# Mutations in a nanobody designed against a FISUMP domain-containing protein

The target is a FISUMP domain-containing protein from Reichenbachiella sp.

Target sequence: MNKIVWFFALCLPLNTLAQSEVLVDQRDDQSYGIGEVNGQIWMLENLNLETDLSKKLSTKEEIRYPQIKGRWYHMNELDSICPVDWRLPTADDWIGYFDLLSKMTGAAPKINSRKADITITKFSRHFDLFTADNPLNIVPAGIFQGSVFMYAPESADYWLQNLTTEKREQNNKGYKPVKISYPGKSHIHLFNEFTVIHSHDHHLELDEMELLRRFLIRCIKEDQ

Starting nanobody (both chains are numbered sequentially): EVQLQASGGGLVQAGGSLRLSCAASRSTYIIQTMGWYRQAPGKQRELVASISIGGSEAYPDSVKGRFAISRDNAENTVYLQMNSLKPEDTAVYYCNTEDDYNRFFWGQGTQVTVSS

In silico complex, binder last:
């Protein structure tokens, strides 16, 4: 059972005493800040569990991007990636976060959802999703494609729960790539204008380059 | 459905240089990333260079310092300057785009041959 550990600043000089809430992952004893966002308890840091398939920044990249923390995970390791009693967010969990941001900023998001497709959420004006005080403490951490780190510091991608499995098929649409269909390989793409990409569906064809990609993990505490 | 037209390949001696270019057709979606990949016979396609709409560049170690990617956002055109070419760089080079829906579009490829 994963513990939520409450830290108290017992002997600090006055001013402000901060109460830190953390998740301790019993698999590796790492601690992650947690907090309530839109009625749910979220990790406020990216998962950093070491796995055979995950990637991490090199020393040079850590020096260049000291604000970027965590590991990037492959689609094949998602089934048990969150600690016990925690789960990957759904698209609806992220939509709830966008509704919170809309209330905080006065920006008016437009969310379109389709049966098996991607919703792009845009705000009515210039909005910096990655401000230092955003409620989820997210940064534009980029992705890995194979061993190549890319897209920092402009965007971030996170895996979503709605994963399913489907047999592979080839699609010949005037060009002959070999594609493997992986239904339910859903992720969200966060860009400065709060662009949301939810890639989902047992009929979605993945480009072979997508099979090399690794995205970040944020977990949400399960409901009782 | 972005259409991509690549050019600039050819035969070059080891140590030489080539410049590839690739123009993408207009799209109603944001072309977030433009890139170059290569595929040698019997090998998997590999990333050679990518450049985001914000100008962030990425390269594998095999070409860092020798290849430079650039992008003209107004013309939706990406370039690859390849210097200090080696026979190992011989491959078909493909340009690609990725839009803000994570859709990938590929050019037809252009052959680069580096003779020793």

All structures and binding outcomes here are computed predictions, not experimental measurements.

## E98->I and D100->N

Each mutant is compared with the parent, the best design so far. In the nanobody's CDR3, E98 forms a hydrogen bond with target Y151 and a salt bridge with target R213, while D100 grazes target I120. With E98->I and D100->N, predicted binding is far weaker, and the parent is kept.

I98 only brushes Y151 and R213, and N100 lies loosely against target I120, F194 and V196. Nanobody N102 gains hydrogen bonds to target H187 and R213. Losing the glutamate's polar contacts is a plausible cause, although this mutant cannot separate the two mutations.

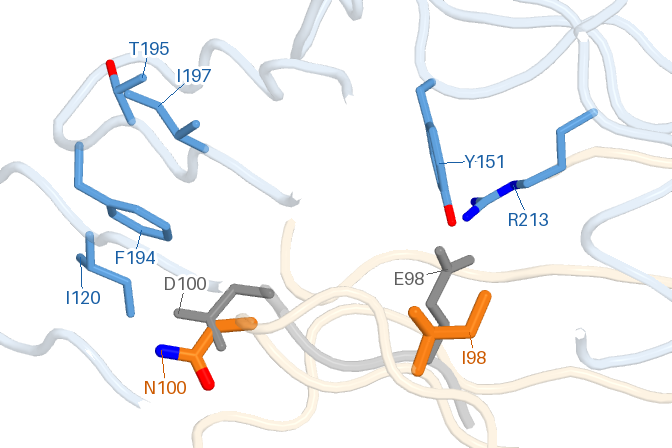
E98->I and D100->N near target I120, Y151, F194 and R213, with old side chains in gray, new ones in orange and target residues in blue. Dashes in these pictures mark polar contacts in a single prediction; only those that persist from model to model count as bonds in the text.

## S50->T

S50 in CDR2 makes marginal contact with target M150. Predicted binding is essentially unchanged by S50->T, so serine stays. Threonine rests more fully against the methionine, but one added methyl group apparently contributes little.

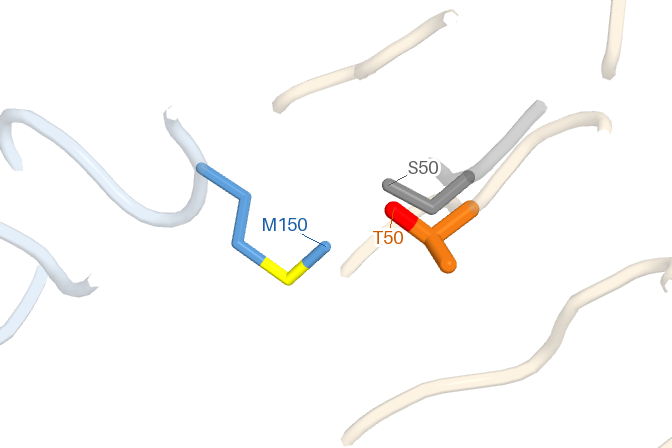
S50->T beside target M150.

## E98->I

E98->I alone replaces the partner of target Y151 and R213 with a branched hydrocarbon. Predicted affinity decreases sharply, and the mutation is dropped. The mutant cannot be placed reliably on the target. This mutation is thus sufficient for a large loss without D100->N, probably because isoleucine can neither accept a hydrogen bond nor balance the arginine's charge.

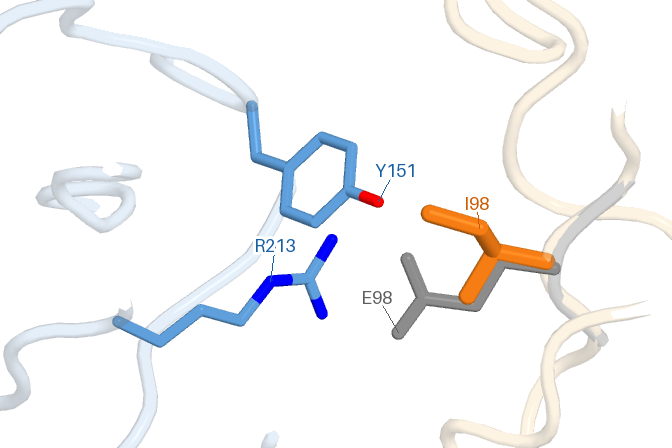
E98->I near target Y151 and R213, with the mutant overlaid on the parent's pose.

## G54->Q

G54->Q adds a polar side chain in CDR2, where glycine lightly touches target E154. The mutant is predicted to bind about as well as the parent and is not retained. Q54 lies against E154. In the framework, L47 gains contact with target Q145 while Y37 loses its hydrogen bond to that residue, so gains and losses may cancel.

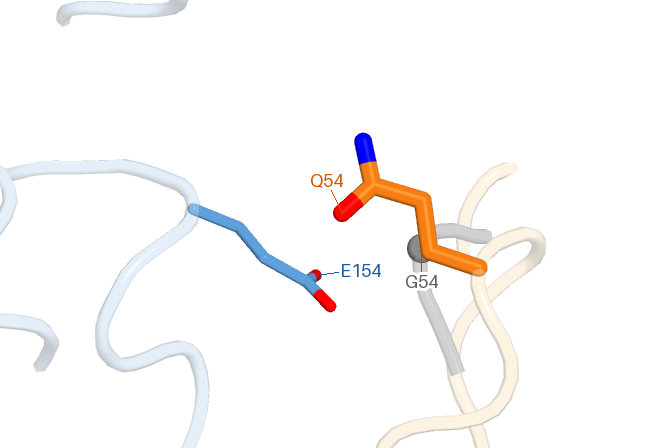
G54->Q beside target E154.

## E98->M

E98->M puts a flexible, uncharged side chain in place of the glutamate that bonds to target Y151 and R213. The predicted effect is strongly negative, and E98 remains. The binding geometry is too uncertain to assign contacts. Methionine has roughly the reach of glutamate, which suggests that filling the space cannot substitute for the carboxylate.

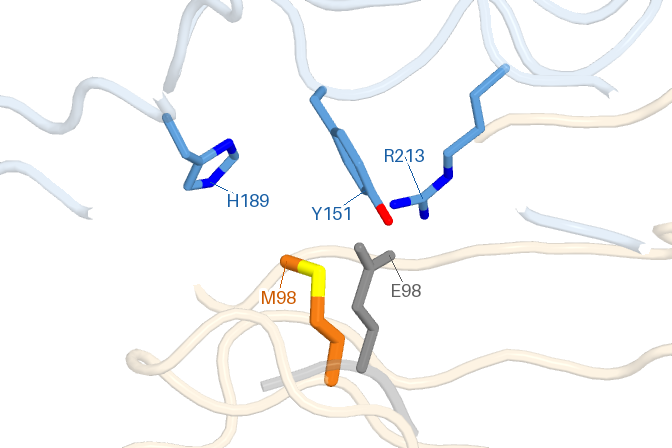
E98->M near target Y151, H189 and R213.

## E98->R

E98->R reverses the charge of the residue paired with target R213 and hydrogen-bonded to target Y151. This mutant is predicted to bind much more weakly and is discarded. No dependable binding mode emerges. Repulsion from R213 may contribute, but neutral replacements also fare badly, so the missing carboxylate is the simpler explanation.

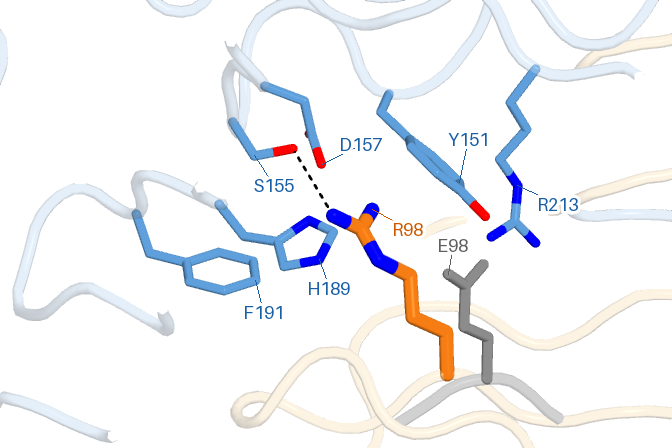
E98->R among target Y151, D157, H189, F191 and R213.

## E98->P

E98->P constrains the CDR3 backbone and removes the group that engages target Y151 and R213. Predicted binding is reduced, and the parent stands.

The nanobody shifts, leaving P98 in faint contact with R213. Its Y37 moves from target M209 to L211, S50 and S52 settle against target M150 and Y151, respectively, and Y101 leaves target I118 and I120. Loss of the glutamate again seems responsible. The contacts do not clearly explain why proline costs less than the other replacements.

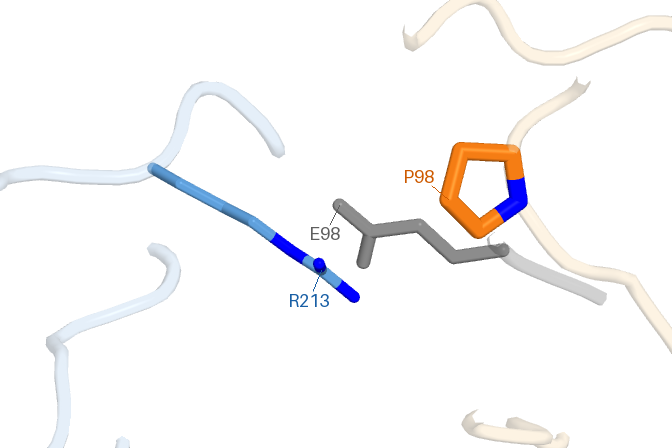
E98->P near target R213, with the parent overlaid on the mutant's pose.

## Q32->F

Q32 in CDR1 skims H189 and F191, both in a target strand. With Q32->F, predicted affinity increases, and this mutant becomes the parent. F32 nestles against target Y151, H189 and F191. A phenyl ring probably suits this aromatic cluster because it offers a broad nonpolar face that the glutamine amide lacks.

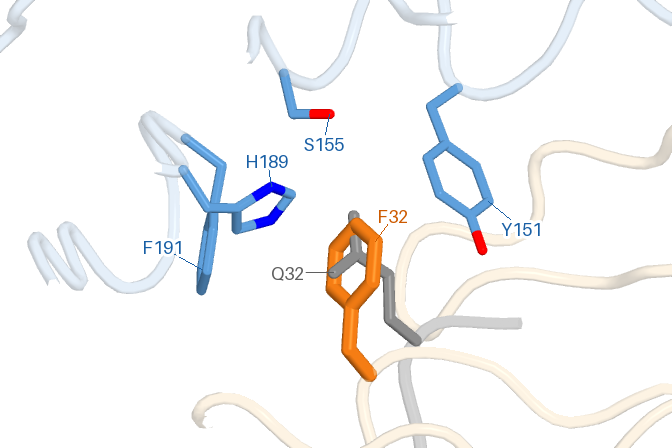
Q32->F among target Y151, S155, H189 and F191.

## A58->Y

A58->Y enlarges a CDR2 residue that sits against target M150. Predicted binding is greatly reduced, so alanine is kept.

Y58 contacts M150 and Y151 and hydrogen-bonds to the Y151 backbone, and nanobody S56 gains a hydrogen bond to target E154. However, the G54 backbone loses its bond to E154, and nanobody N102 separates from target H198. The bulky ring may disturb the fit of the loops, outweighing its own new contacts.

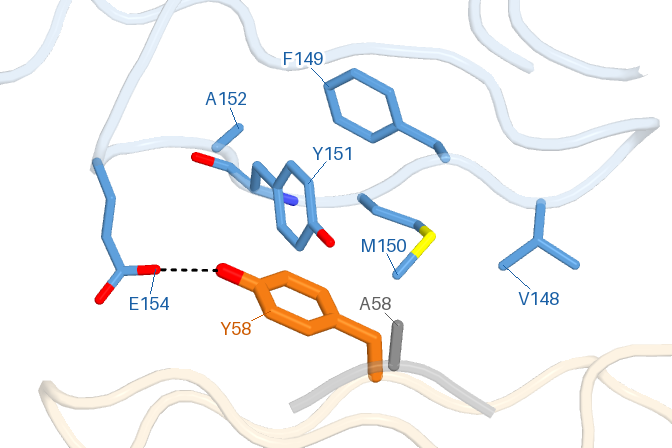
A58->Y beside target residues V148 to A152 and E154.

## S56->Y and D100->E

S56 in CDR2 hydrogen-bonds to the backbone of target A152, and the backbone of D100 in CDR3 bonds to target H198. The mutant combining S56->Y and D100->E is predicted to bind more tightly, and both mutations are carried forward.

Both hydrogen bonds disappear. Y56 lies against P153 and E154 in a target loop, while E100 has no persistent partner. An aromatic ring against proline is often favorable, but the gain cannot be assigned to either mutation alone.

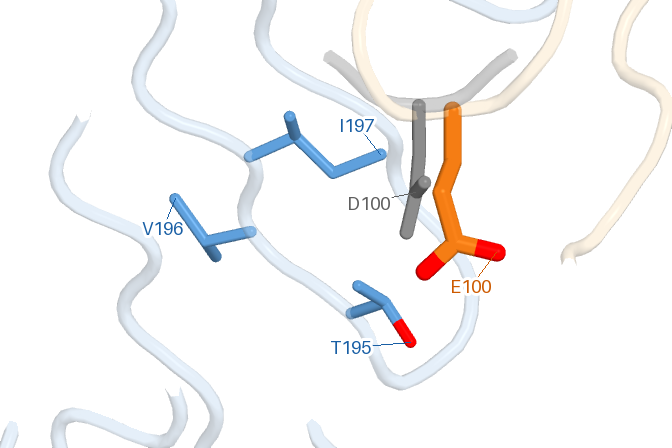
D100->E near target T195, V196 and I197.

## S50->K and E98->Q

S50->K lengthens a residue that grazes target M150 and Y151, and E98->Q neutralizes the partner of target Y151 and R213. Predicted affinity decreases greatly, and neither mutation is kept.

The mutant has no well-defined placement on the target. Glutamine preserves the shape of glutamate but cannot form the salt bridge, consistent with a need for the charge. Lysine could also crowd the interface, so the cause remains ambiguous.

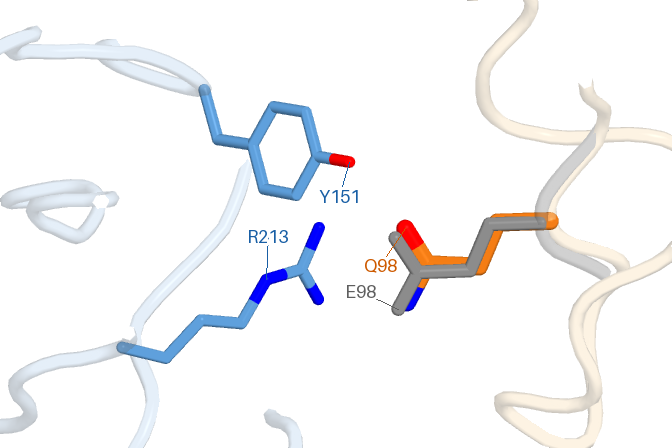
E98->Q near target Y151 and R213, with the mutant overlaid on the parent's pose.

## T33->I

In the parent, T33 of CDR1 rests against target Y151. T33->I makes predicted binding weaker and is not adopted. I33 touches the same tyrosine, so the contacts alone do not account for the loss. One possibility is that space is limited beside Y151, which nanobody F32 and E98 also engage.

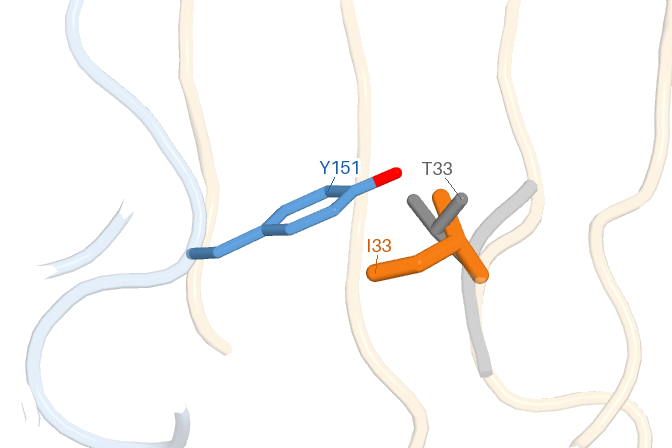
T33->I beside target Y151.

## T33->A

T33->A removes a hydroxyl and a methyl group from the residue lying against target Y151. Predicted binding is improved, making this mutant the new parent.

A33 keeps the Y151 contact, while framework residues R45 and L47 gain contacts with target M209 and Q145, respectively. Together with the isoleucine result, this suggests that a small side chain lets the nanobody seat more closely.

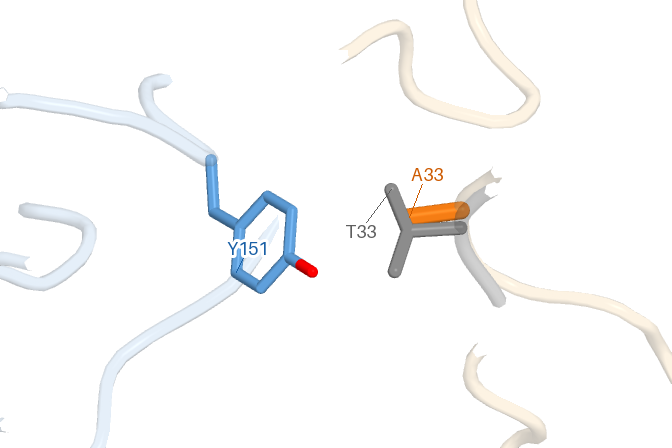
T33->A beside target Y151.

## F32->Q and Y56->S

F32->Q and Y56->S restore two starting residues. In the parent, F32 contacts target Y151, S155, H189 and F191, and Y56 covers target P153 and E154. The predicted effect is negative, and both aromatic residues stay.

Q32 hydrogen-bonds to H189 and touches F191, and S56 regains its bond to the target A152 backbone. The backbone of nanobody Y101 bonds to target H198, while E100 loses a contact it has in this parent with target F194. The added hydrogen bonds apparently do not replace the aromatic packing, although the share of Y56 is unresolved.

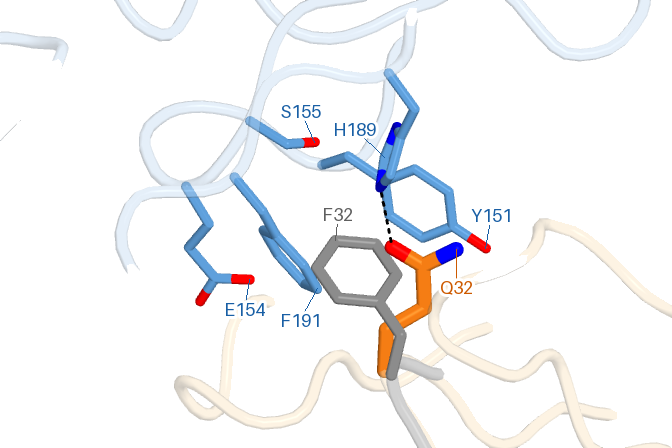
F32->Q among target Y151, E154, S155, H189 and F191.

## T28->S

T28 in CDR1 has no lasting contact with the target. T28->S leaves predicted affinity about the same and is not carried forward. S28 is likewise free of the target, which probably explains the tolerance. Elsewhere, nanobody R103 comes near the like-charged target K115, without evident cost.

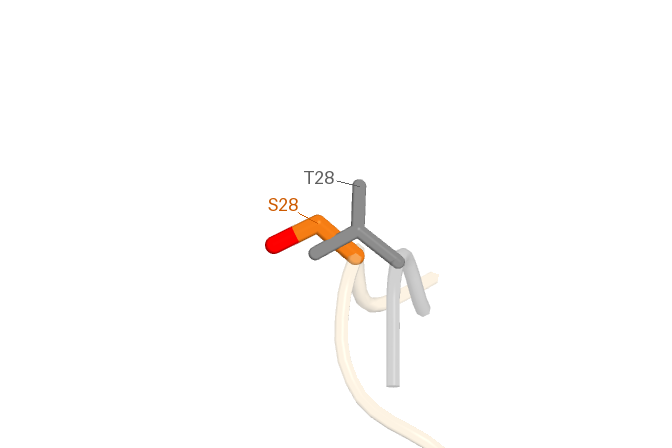
T28->S, with no target residue near enough to be drawn.

## T28->S and N96->W

This mutant pairs T28->S with N96->W at the base of CDR3, where neither original residue makes a stable target contact. The predicted effect is neutral, and the parent is retained. S28 remains unengaged. W96 reaches target M209 as nanobody R45 loses it, so one contact may simply replace another.

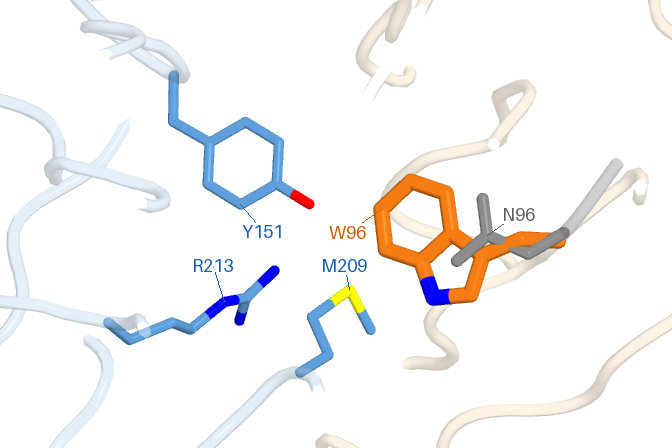
N96->W near target Y151, M209 and R213.

## T28->S and R103->D

Here T28->S accompanies R103->D, a charge reversal in CDR3. Neither parent residue contacts the target consistently. Predicted binding is effectively unchanged, and neither mutation is kept.

S28 again has no partner, D103 forms a salt bridge with target K115, and nanobody N102 gains contact with target H198. The ion pair may be too exposed to water to add much.

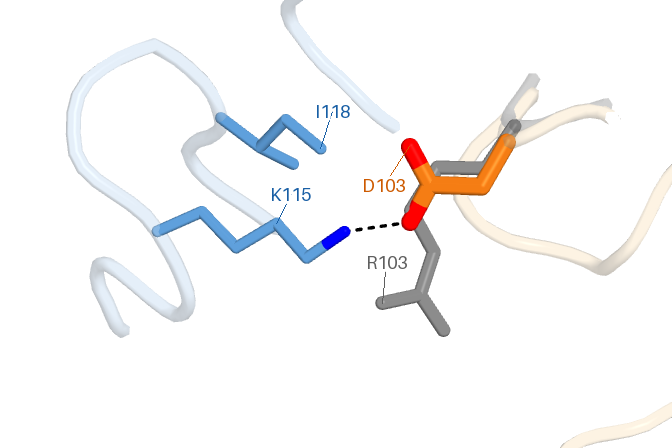
R103->D near target K115 and I118.

## The final design

The best design carries Q32->F, T33->A, S56->Y and D100->E. It is predicted to bind far more tightly than the starting nanobody, and its interface is modelled with confidence.

Final sequence: EVQLQASGGGLVQAGGSLRLSCAASRSTYIIFAMGWYRQAPGKQRELVASISIGGYEAYPDSVKGRFAISRDNAENTVYLQMNSLKPEDTAVYYCNTEDEYNRFFWGQGTQVTVSS

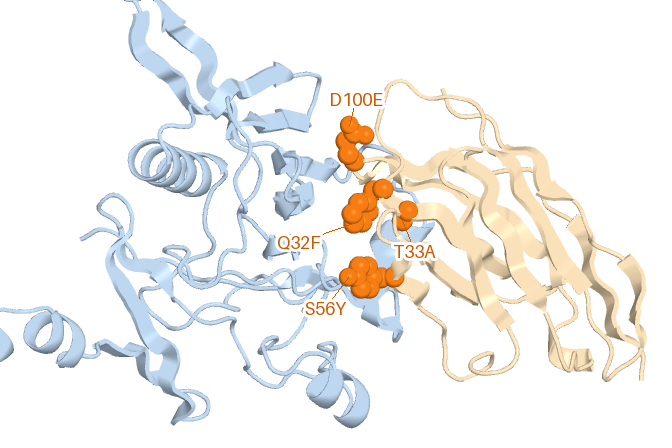
The final complex, with the target in pale blue, the nanobody in pale orange and the side chains that differ from the start as orange spheres.

## What the predictions favor

The predictions favor a glutamate at nanobody position 98, paired with target R213 and hydrogen-bonded to target Y151. Around the same tyrosine, they favor an aromatic residue at position 32, which also meets target H189 and F191, and a small one at position 33. Alanine is preferred to tyrosine at position 58, against target M150. Y56, over target P153 and E154, is favored together with E100, though their separate contributions are unknown.

Other modelled contacts are not tested directly. Nanobody Y37, R45, F104 and W106 surround target M209, and W106 hydrogen-bonds to target D207. Nanobody Y101 covers target I118 and I120, L47 and P60 meet target V148, and S52 bonds to target E154.

The predictions argue against replacing E98 or adding bulk at positions 33 and 58. New contacts at positions 50, 54, 96 and 103 bring no predicted gain in themselves, so preserving the charge pair and fitting closely around target Y151 appear to matter more than simply adding contacts.